Q: The target is a DUF1797 domain-containing protein from Bacillales.

Target sequence: MSQLMGIIQRLKTLQEQDQSGEVPSRFFELNGKRVCQVKYFGTNDTFELEVYDKDQKPQKYPFDNIDMTAIEIYELLQEENNNQA

Starting antibody Fv, numbered sequentially along each chain: VH: EVQLQESGPSLVKPSQTLSLTCSVTGDSIDIGLLSWIRKFPGNKLEYMGYIFIYDYTYYHPSLKSRISITRDTSKNQYYLQLNSVTTEDTATYYCASHGFVVWGAGTTVTVSS VL: DIVLTQSPATLSVTPGDSVSLSCRASQSVYKVLHWYQQKSHESPRLLIKYASTLLSGIPSRFSGSGSGTDFTLSINSVETEDFGMYFCQQSSKTPYTFGGGTKLEIK

Backbone model:
Amino acid sequence: MSQLMGIIQRLKTLQEQDQSGEVPSRFFELNGKRVCQVKYFGTNDTFELEVYDKDQKPQKYPFDNIDMTAIEIYELLQEENNNQA
Amino acid sequence: EVQLQESGPSLVKPSQTLSLTCSVTGDSIDIGLLSWIRKFPGNKLEYMGYIFIYDYTYYHPSLKSRISITRDTSKNQYYLQLNSVTTEDTATYYCASHGFVVWGAGTTVTVSS
Amino acid sequence: DIVLTQSPATLSVTPGDSVSLSCRASQSVYKVLHWYQQKSHESPRLLIKYASTLLSGIPSRFSGSGSGTDFTLSINSVETEDFGMYFCQQSSKTPYTFGGGTKLEIK
Repeated sequence: MSQLMGIIQRLKTLQEQDQSGEVPSRFFELNGKRVCQVKYFGTNDTFELEVYDKDQKPQKYPFDNIDMTAIEIYELLQEENNNQA
Repeated sequence: EVQLQESGPSLVKPSQTLSLTCSVTGDSIDIGLLSWIRKFPGNKLEYMGYIFIYDYTYYHPSLKSRISITRDTSKNQYYLQLNSVTTEDTATYYCASHGFVVWGAGTTVTVSS
Repeated sequence: DIVLTQSPATLSVTPGDSVSLSCRASQSVYKVLHWYQQKSHESPRLLIKYASTLLSGIPSRFSGSGSGTDFTLSINSVETEDFGMYFCQQSSKTPYTFGGGTKLEIK
């Protein structure tokens, strides 16, 4: 589960970024393809996961839980990895 | 594919500790996150908590003083402890994988004198 | 805590009828709401995730809609194997909560 811990650390970094400016965010990619983006809203301790679909408008899912956010990102990356194989 | 199976006593006396085991078997044991859920008489479901990687845990606030969720990765087993039980803890207890796609069969626990 | 209220508590229908089950949240859960079926002596079975995404292997007569606080599970032309309990569940905000359930039974 080292990949999952890496995702957790990236999410923790968003929580610790300066909250007074722009909303902290990070893209997750596989082989140059953007799979999702996560934003952290410190005012309500919420991660907003934005999921990219082929030619559809991205879907957004807010979570107040870092662990659930991390495992959802992990699953999206695994699905993309299977698709590229 | 992954299978989950709960085990433990079917009868526990009030004030005792309820201890349950969730055993994981199958080709892939990549659960990531293991949850405990219980269903009371009358079909009401309660999410109790989870254990995640590096033993990160979450507990329902109403159970926080009495609950412990742990694991033994070498045995592919997860554990639920619920201290100081009362008759209101009588329920069917389930373990479930993340996303709640794979559930155990459930184990019914009665708390009675 | 976010309270999920399901209605009706019991729904009696004849196979072939089309039905809608309601789930209402006490505050917005956005689209982070899921639907489960539980038949007698079985574990819950996830049908729909994120309000409207049907899981692989679930019959297409099941569909979900809604966002925010009002959600609907629809079954087009109920079959005999569909009778049982249906629960909604939200995972947007801790603590995660379930609705009280709707029993779908034969008339």

No binder here has been made or tested; structures and binding effects alike are predictions.

What happens with VH Asp30 to Tyr in CDR-H1 and VL Tyr50 to Val in CDR-L2?

A: A large predicted loss, so the starting design stays. VH Asp30 touches target Met1 and hydrogen-bonds to Tyr74, whereas tyrosine finds no stable contact. VL Tyr50 lies against target Tyr61, Phe63 and Glu72, hydrogen-bonding to the last, but the smaller valine reaches only Tyr61. Either mutation could be responsible.

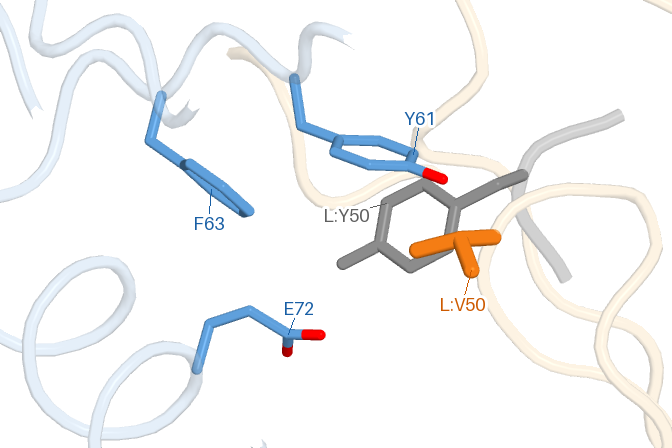
VL Tyr50 to Val near target Tyr61, Phe63 and Glu72, with the old side chain gray, the new one orange and target residues blue. Throughout, dashed lines are the polar contacts of just the one model drawn; the description keeps to bonds found in a majority of the models.

Q: What about VH Tyr54 to Leu and VH Tyr56 to Ser, both in CDR-H2?

A: This variant is predicted to bind more tightly and becomes the best design so far. Leucine keeps the hydrophobic contact with target Met5. VH Tyr56 only grazes target Lys12 and Asp67, while serine hydrogen-bonds to Asp67, and VH Phe52 adds a contact with target Ala70. Smaller side chains may help the loop settle, though their contributions cannot be separated.

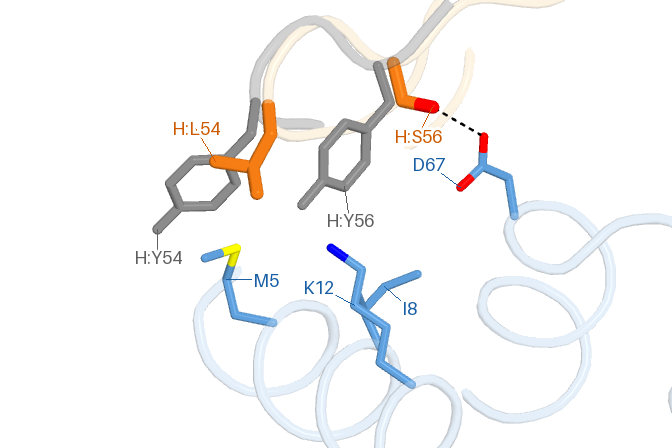
VH Tyr54 to Leu and Tyr56 to Ser, with target Met5, Ile8, Lys12 and Asp67.

Q: And VH Leu33 to Ile in CDR-H1, with VL Tyr50 to Val?

A: The predicted effect is negative, and neither is kept. Isoleucine sits against target Asp67, Met68 and Ile71, where leucine only brushes the latter two, and VL Lys49 gains a salt bridge to target Glu75. However, VH Phe52 loses Ala70, and valine again gives up Phe63 and Glu72. Two losses sharing this valine suggest that the ring matters.

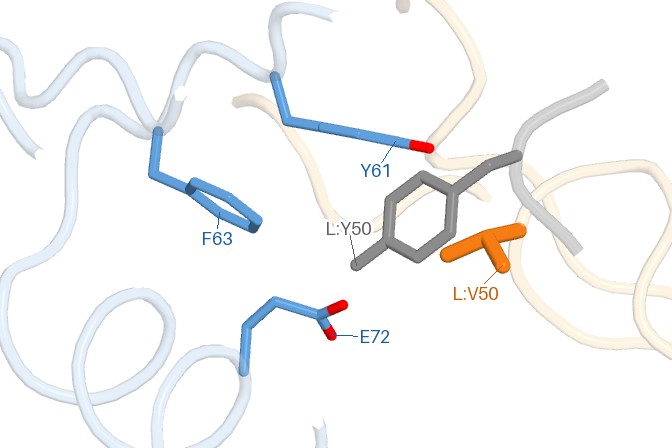
VL Tyr50 to Val beside target Tyr61, Phe63 and Glu72.

Q: How does VH Ser56 to His fare with VL Ser92 to Arg in CDR-L3?

A: It scores about level with the best design so far, which stays. Histidine preserves the hydrogen bond to target Asp67. Arginine trades serine's hydrogen bond to the backbone of target Pro62 for packing against that residue, and the backbone-to-backbone bond with target Asp64 survives.

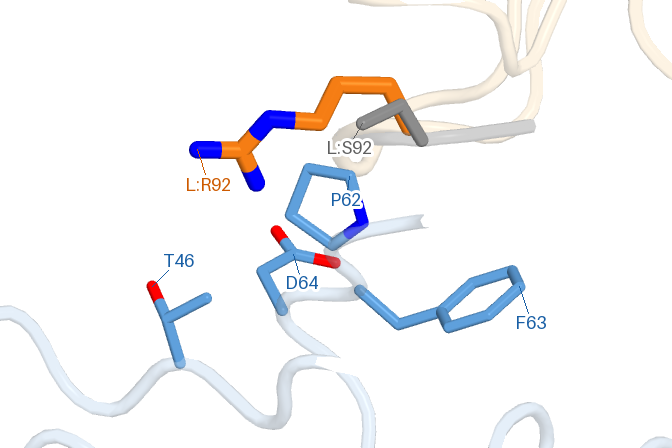
VL Ser92 to Arg, with target Pro62, Phe63 and Asp64.

Q: What comes of VH Phe52 to Arg in CDR-H2 and VL Ser91 to Trp in CDR-L3?

A: The variant scores far below the best design so far and is dropped. VH Phe52 normally nestles among target Leu4, Ile8, Asp67, Ala70 and Ile71, a mostly hydrophobic helical patch, while VL Ser91 skims target Phe63. The variant has no reliable modelled placement, so its contacts are unknown. A charge in that patch is a plausible problem, as is tryptophan's bulk.

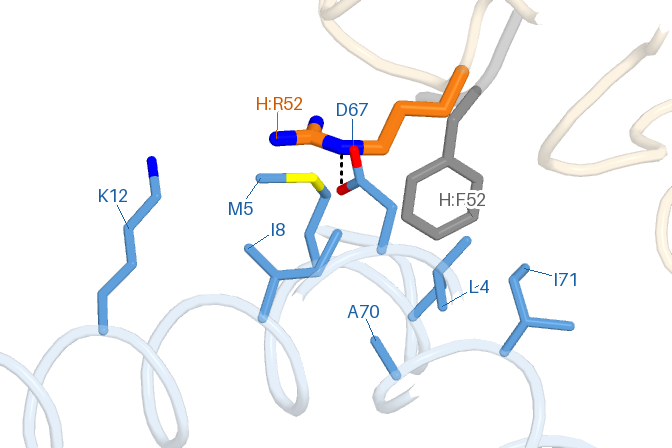
VH Phe52 to Arg, with target Leu4, Ile8, Asp67, Ala70 and Ile71.

Q: Suppose VH Phe52 goes to Tyr and VH Leu54 to Ile?

A: The predicted effect is strongly negative, so both are discarded. Tyrosine keeps phenylalanine's contacts except target Ala70, and isoleucine still meets Met5. These small differences do not explain the loss. Burying a hydroxyl may be costly, or isoleucine's branching may strain the loop.

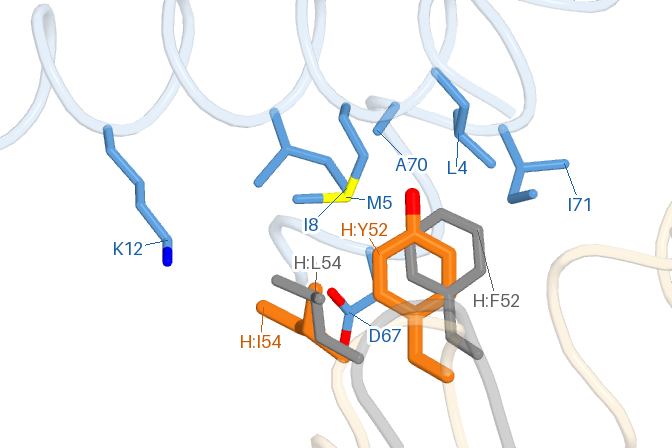
VH Phe52 to Tyr and Leu54 to Ile, with target Leu4, Met5, Ile8, Asp67, Ala70 and Ile71.

Q: What about VL Lys31 to Ser in CDR-L1 and VL Tyr50 to Phe?

A: Predicted binding is essentially unchanged, and neither is adopted. Serine touches target Tyr61 as lysine does. Phenylalanine retains the packing on Tyr61, Phe63 and Glu72 without the hydrogen bond, while VH His98 loses target Glu75. The ring at VL 50 seems more important than its hydroxyl.

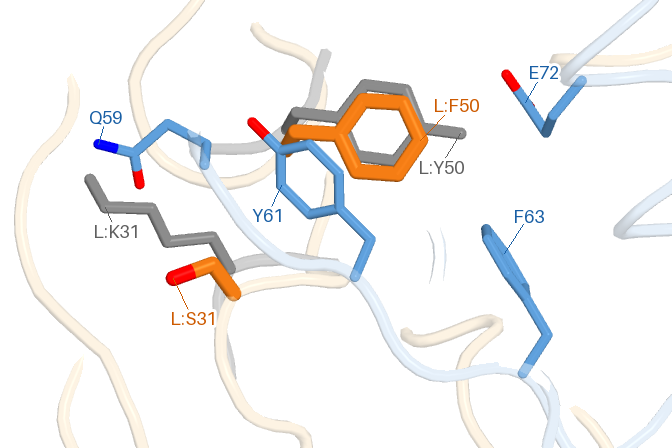
VL Lys31 to Ser and Tyr50 to Phe, with target Gln59, Tyr61, Phe63 and Glu72.

Q: And VH His98 to Met in CDR-H3, with VL Tyr30 to Trp in CDR-L1?

A: That pair is predicted to bind more weakly and is set aside. Histidine contacts target Ile71, Glu72 and Glu75, hydrogen-bonding to Glu72. Methionine instead meets Leu4, Ile71 and Tyr74, abandoning both acids. Tryptophan rests on target Pro62 as tyrosine does, while VH Phe52 loses Ala70 and VH Ile53 loses Met1. The acidic stretch of helix may prefer a polar partner.

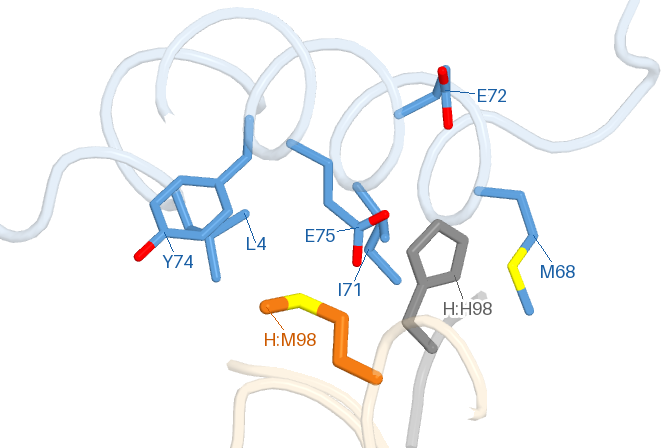
VH His98 to Met, with target Leu4, Ile71, Glu72, Tyr74 and Glu75.

Q: What do VH Gly99 to Asp in CDR-H3 and VL Tyr30 to Gly do?

A: They bring a predicted gain, and this becomes the best design so far. The mutated residues' contacts do not explain it. VH Gly99 has no lasting contact, aspartate puts a like charge near target Glu75, and glycine at VL 30 nearly loses Pro62. Elsewhere, VH Ile31 gains target Ile71 and Tyr74 while VH Phe52 loses Ala70, so a shift in fit may be responsible.

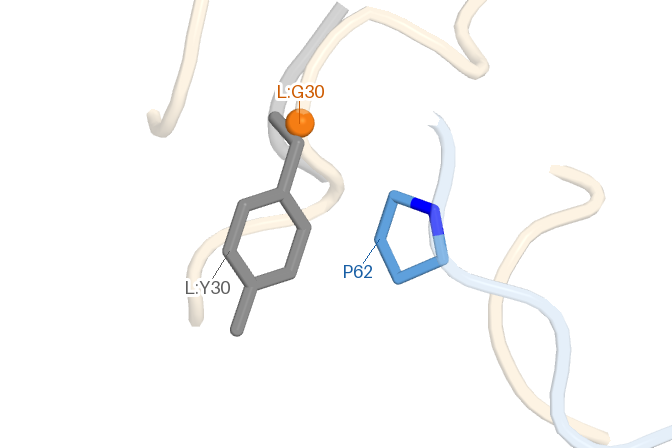
VL Tyr30 to Gly beside target Pro62.

Q: How about VH Ser56 to Ala with VL Ser92 to Thr?

A: The predicted effect is neutral, so both serines stay. Alanine loses the hydrogen bond to target Asp67, suggesting that it is dispensable. Threonine keeps serine's bonds to the backbone of Pro62 and Asp64 and adds packing on Pro62.

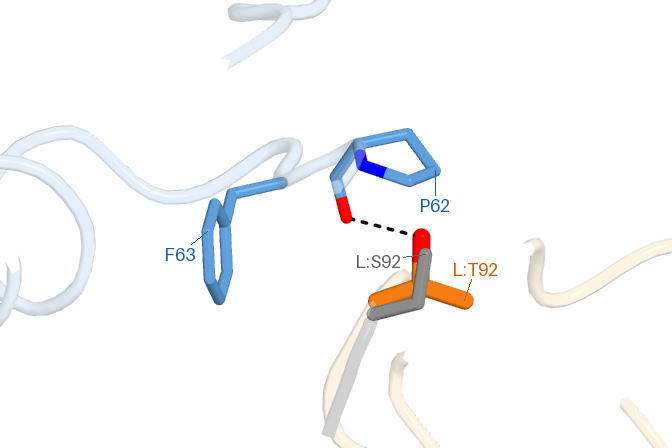
VL Ser92 to Thr near target Pro62 and Phe63.

Q: And VL Tyr50 to Phe with VL Tyr96 to His in CDR-L3?

A: There is no clear predicted gain or loss, and both tyrosines remain. Phenylalanine again keeps the packing while dropping the hydrogen bond to target Glu72. Histidine takes over tyrosine's contact with target Met68, so a smaller ring appears sufficient there.

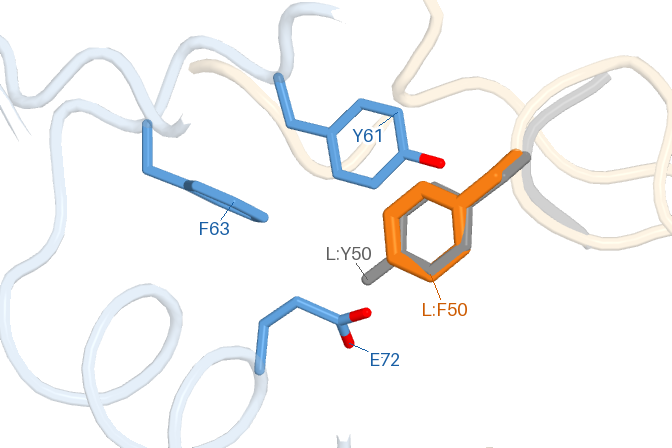
VL Tyr50 to Phe against target Tyr61, Phe63 and Glu72.

Q: What follows from VH Phe52 to Lys and VH Leu54 to Trp?

A: The variant is predicted to bind much more weakly and is not kept. Lysine forms a salt bridge with target Asp67 but leaves Leu4, Ile8 and Ile71. Tryptophan adds target Met1 to Met5. Meanwhile VH Ile53 loses Leu4, VH Ser56 its bond to Asp67, and VH His98 its packing on Glu75. A salt bridge seems a poor substitute for hydrophobic burial, though tryptophan may share the blame.

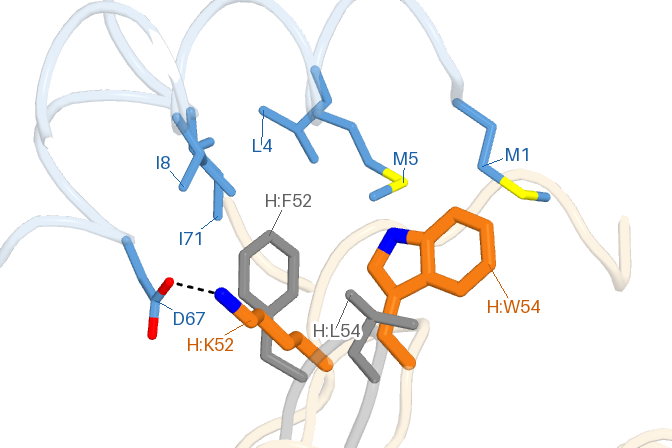
VH Phe52 to Lys and Leu54 to Trp, with target Met1, Leu4, Met5, Ile8, Asp67 and Ile71.

Q: What about VL Ser91 to Arg and VL Lys93 to Arg in CDR-L3?

A: Predicted binding hardly moves, and neither is carried forward. VL 91 still only skims target Phe63, and VL 93 still lies against Asp64. VL Lys49 gains a salt bridge to target Glu79, while VH His98 loses its packing on Glu75. The extra positive charge brings no evident benefit.

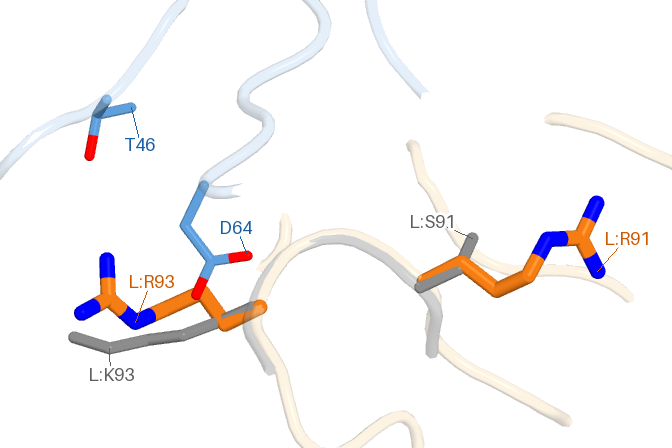
VL Ser91 to Arg and Lys93 to Arg, with target Thr46 and Asp64.

Q: And VH Phe52 to Ile with VL Ser92 to Gly?

A: This scores below the best design so far, which stands. Isoleucine keeps target Leu4, Asp67 and Ile71 but misses Ile8. Glycine loses the bond to Pro62 and retains the one to Asp64. VH Ile31 also loses Ile71 and Tyr74, and VH Ile53 loses Met1. New polar links, from VL Lys31 to target Gln59 and VL Lys49 to Glu79, apparently cannot offset the thinner packing.

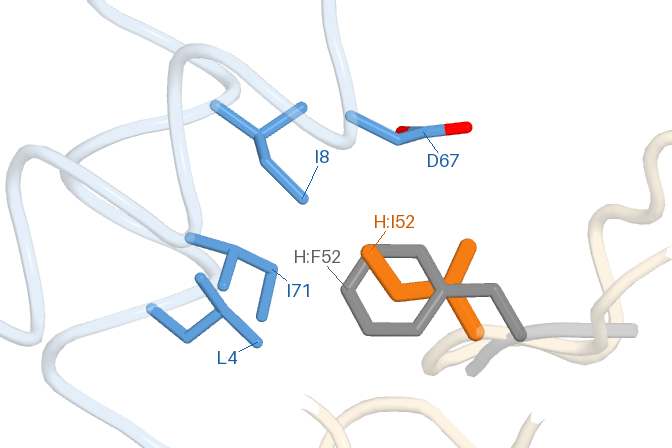
VH Phe52 to Ile among target Leu4, Ile8, Asp67 and Ile71.

Q: How do VH Ile53 to Val and VH Ser56 to Val fare in CDR-H2?

A: The prediction is about the same, and the design stays as it is. VH Ile53 touches target Met1, Leu4, Met5 and Ile8, but valine keeps only Met1. Valine at VH 56 cannot hydrogen-bond to Asp67 and merely grazes it. Both positions seem forgiving.

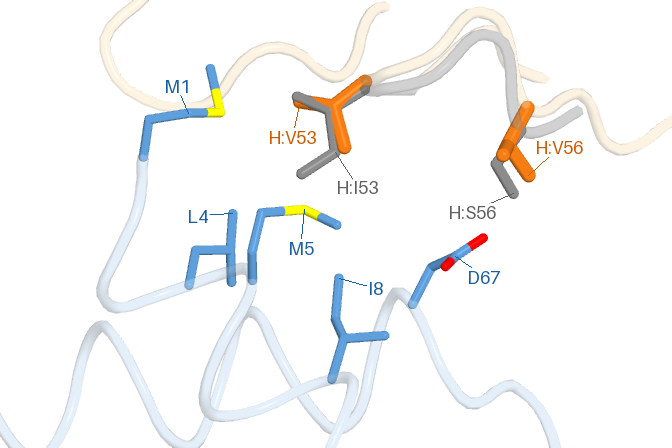
VH Ile53 to Val and Ser56 to Val, with target Met1, Leu4, Met5, Ile8 and Asp67.

Q: What about VH Ile31 to Trp in CDR-H1 and VL Ser92 to Asn?

A: The result is a predicted loss, so neither is retained. Tryptophan gives up isoleucine's contacts with target Ile71 and Tyr74 and only brushes Leu4. Asparagine preserves both of serine's hydrogen bonds, and VL Lys31 gains one to Gln59. That makes the bulky tryptophan the likelier cause.

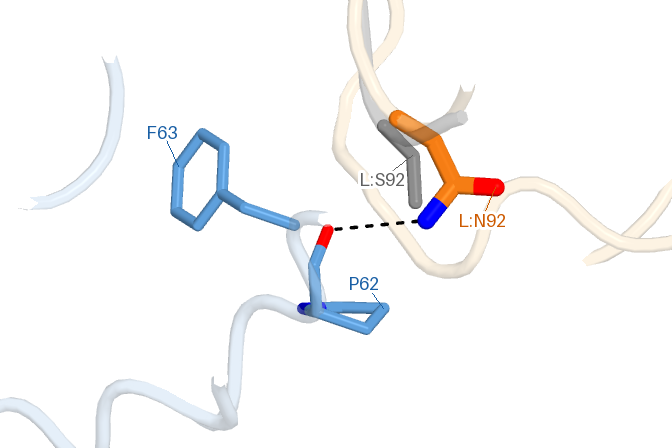
VL Ser92 to Asn near target Pro62 and Phe63.

Q: And VL Ser92 to Tyr with VL Thr94 to His in CDR-L3?

A: The variant scores far below the best design so far and is dropped. Tyrosine rests on target Pro62 but loses the bonds to both Pro62 and Asp64. Histidine keeps threonine's hydrogen bonds and packing with Asp64 and adds Asn65, while VL Val32 loses target Phe63. Of the replacements at VL 92, only tyrosine breaks the backbone pairing with Asp64, which may explain the size of the loss.

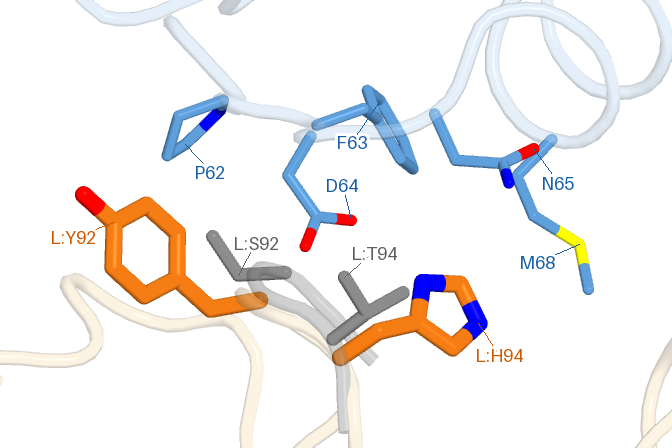
VL Ser92 to Tyr and Thr94 to His, with target Pro62, Phe63, Asp64 and Asn65.

Q: Which design is best overall?

A: The one carrying VH Tyr54 to Leu, VH Tyr56 to Ser, VH Gly99 to Asp and VL Tyr30 to Gly. It is predicted to bind much more tightly than the start, with a confidently modelled interface.

Final sequence: VH: EVQLQESGPSLVKPSQTLSLTCSVTGDSIDIGLLSWIRKFPGNKLEYMGYIFILDSTYYHPSLKSRISITRDTSKNQYYLQLNSVTTEDTATYYCASHDFVVWGAGTTVTVSS VL: DIVLTQSPATLSVTPGDSVSLSCRASQSVGKVLHWYQQKSHESPRLLIKYASTLLSGIPSRFSGSGSGTDFTLSINSVETEDFGMYFCQQSSKTPYTFGGGTKLEIK

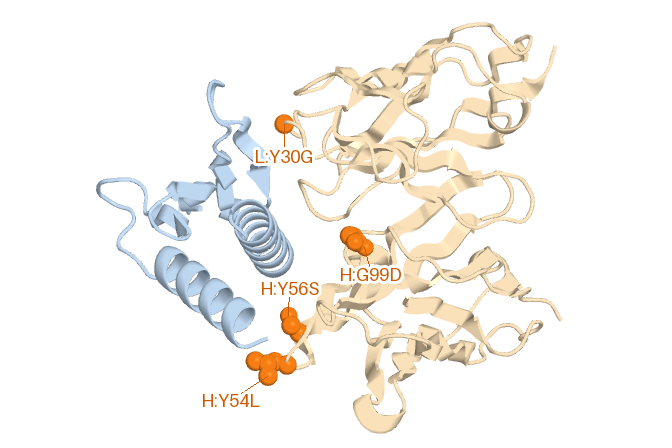
The final complex, with the target pale blue, the binder pale orange and side chains that differ from the start as orange spheres.

Q: What does this target want from a binder?

A: Because the mutations come in pairs, each preference is an inference. The predictions favor phenylalanine at VH 52, against target Leu4, Ile8 and Ile71, with a compact hydrophobe at VH 31 against Ile71 and Tyr74. They favor an aromatic ring at VL 50 over target Tyr61 and Phe63, and histidine at VH 98 beside the acidic helix. CDR-L3 does best holding target Asp64 through the backbone of VL 92 and hydrogen bonds from VL Thr94. VH Tyr50, never varied, hydrogen-bonds to target Asn65 and Asp67. Shedding tyrosines at VH 54, VH 56 and VL 30 accompanies the predicted gains, and VH 56 accepts several smaller residues.

The predictions argue against replacing VH Phe52, especially with a charged or hydroxyl-bearing side chain, and against valine at VL 50, methionine at VH 98, or bulky rings at VH 31 and VL 92.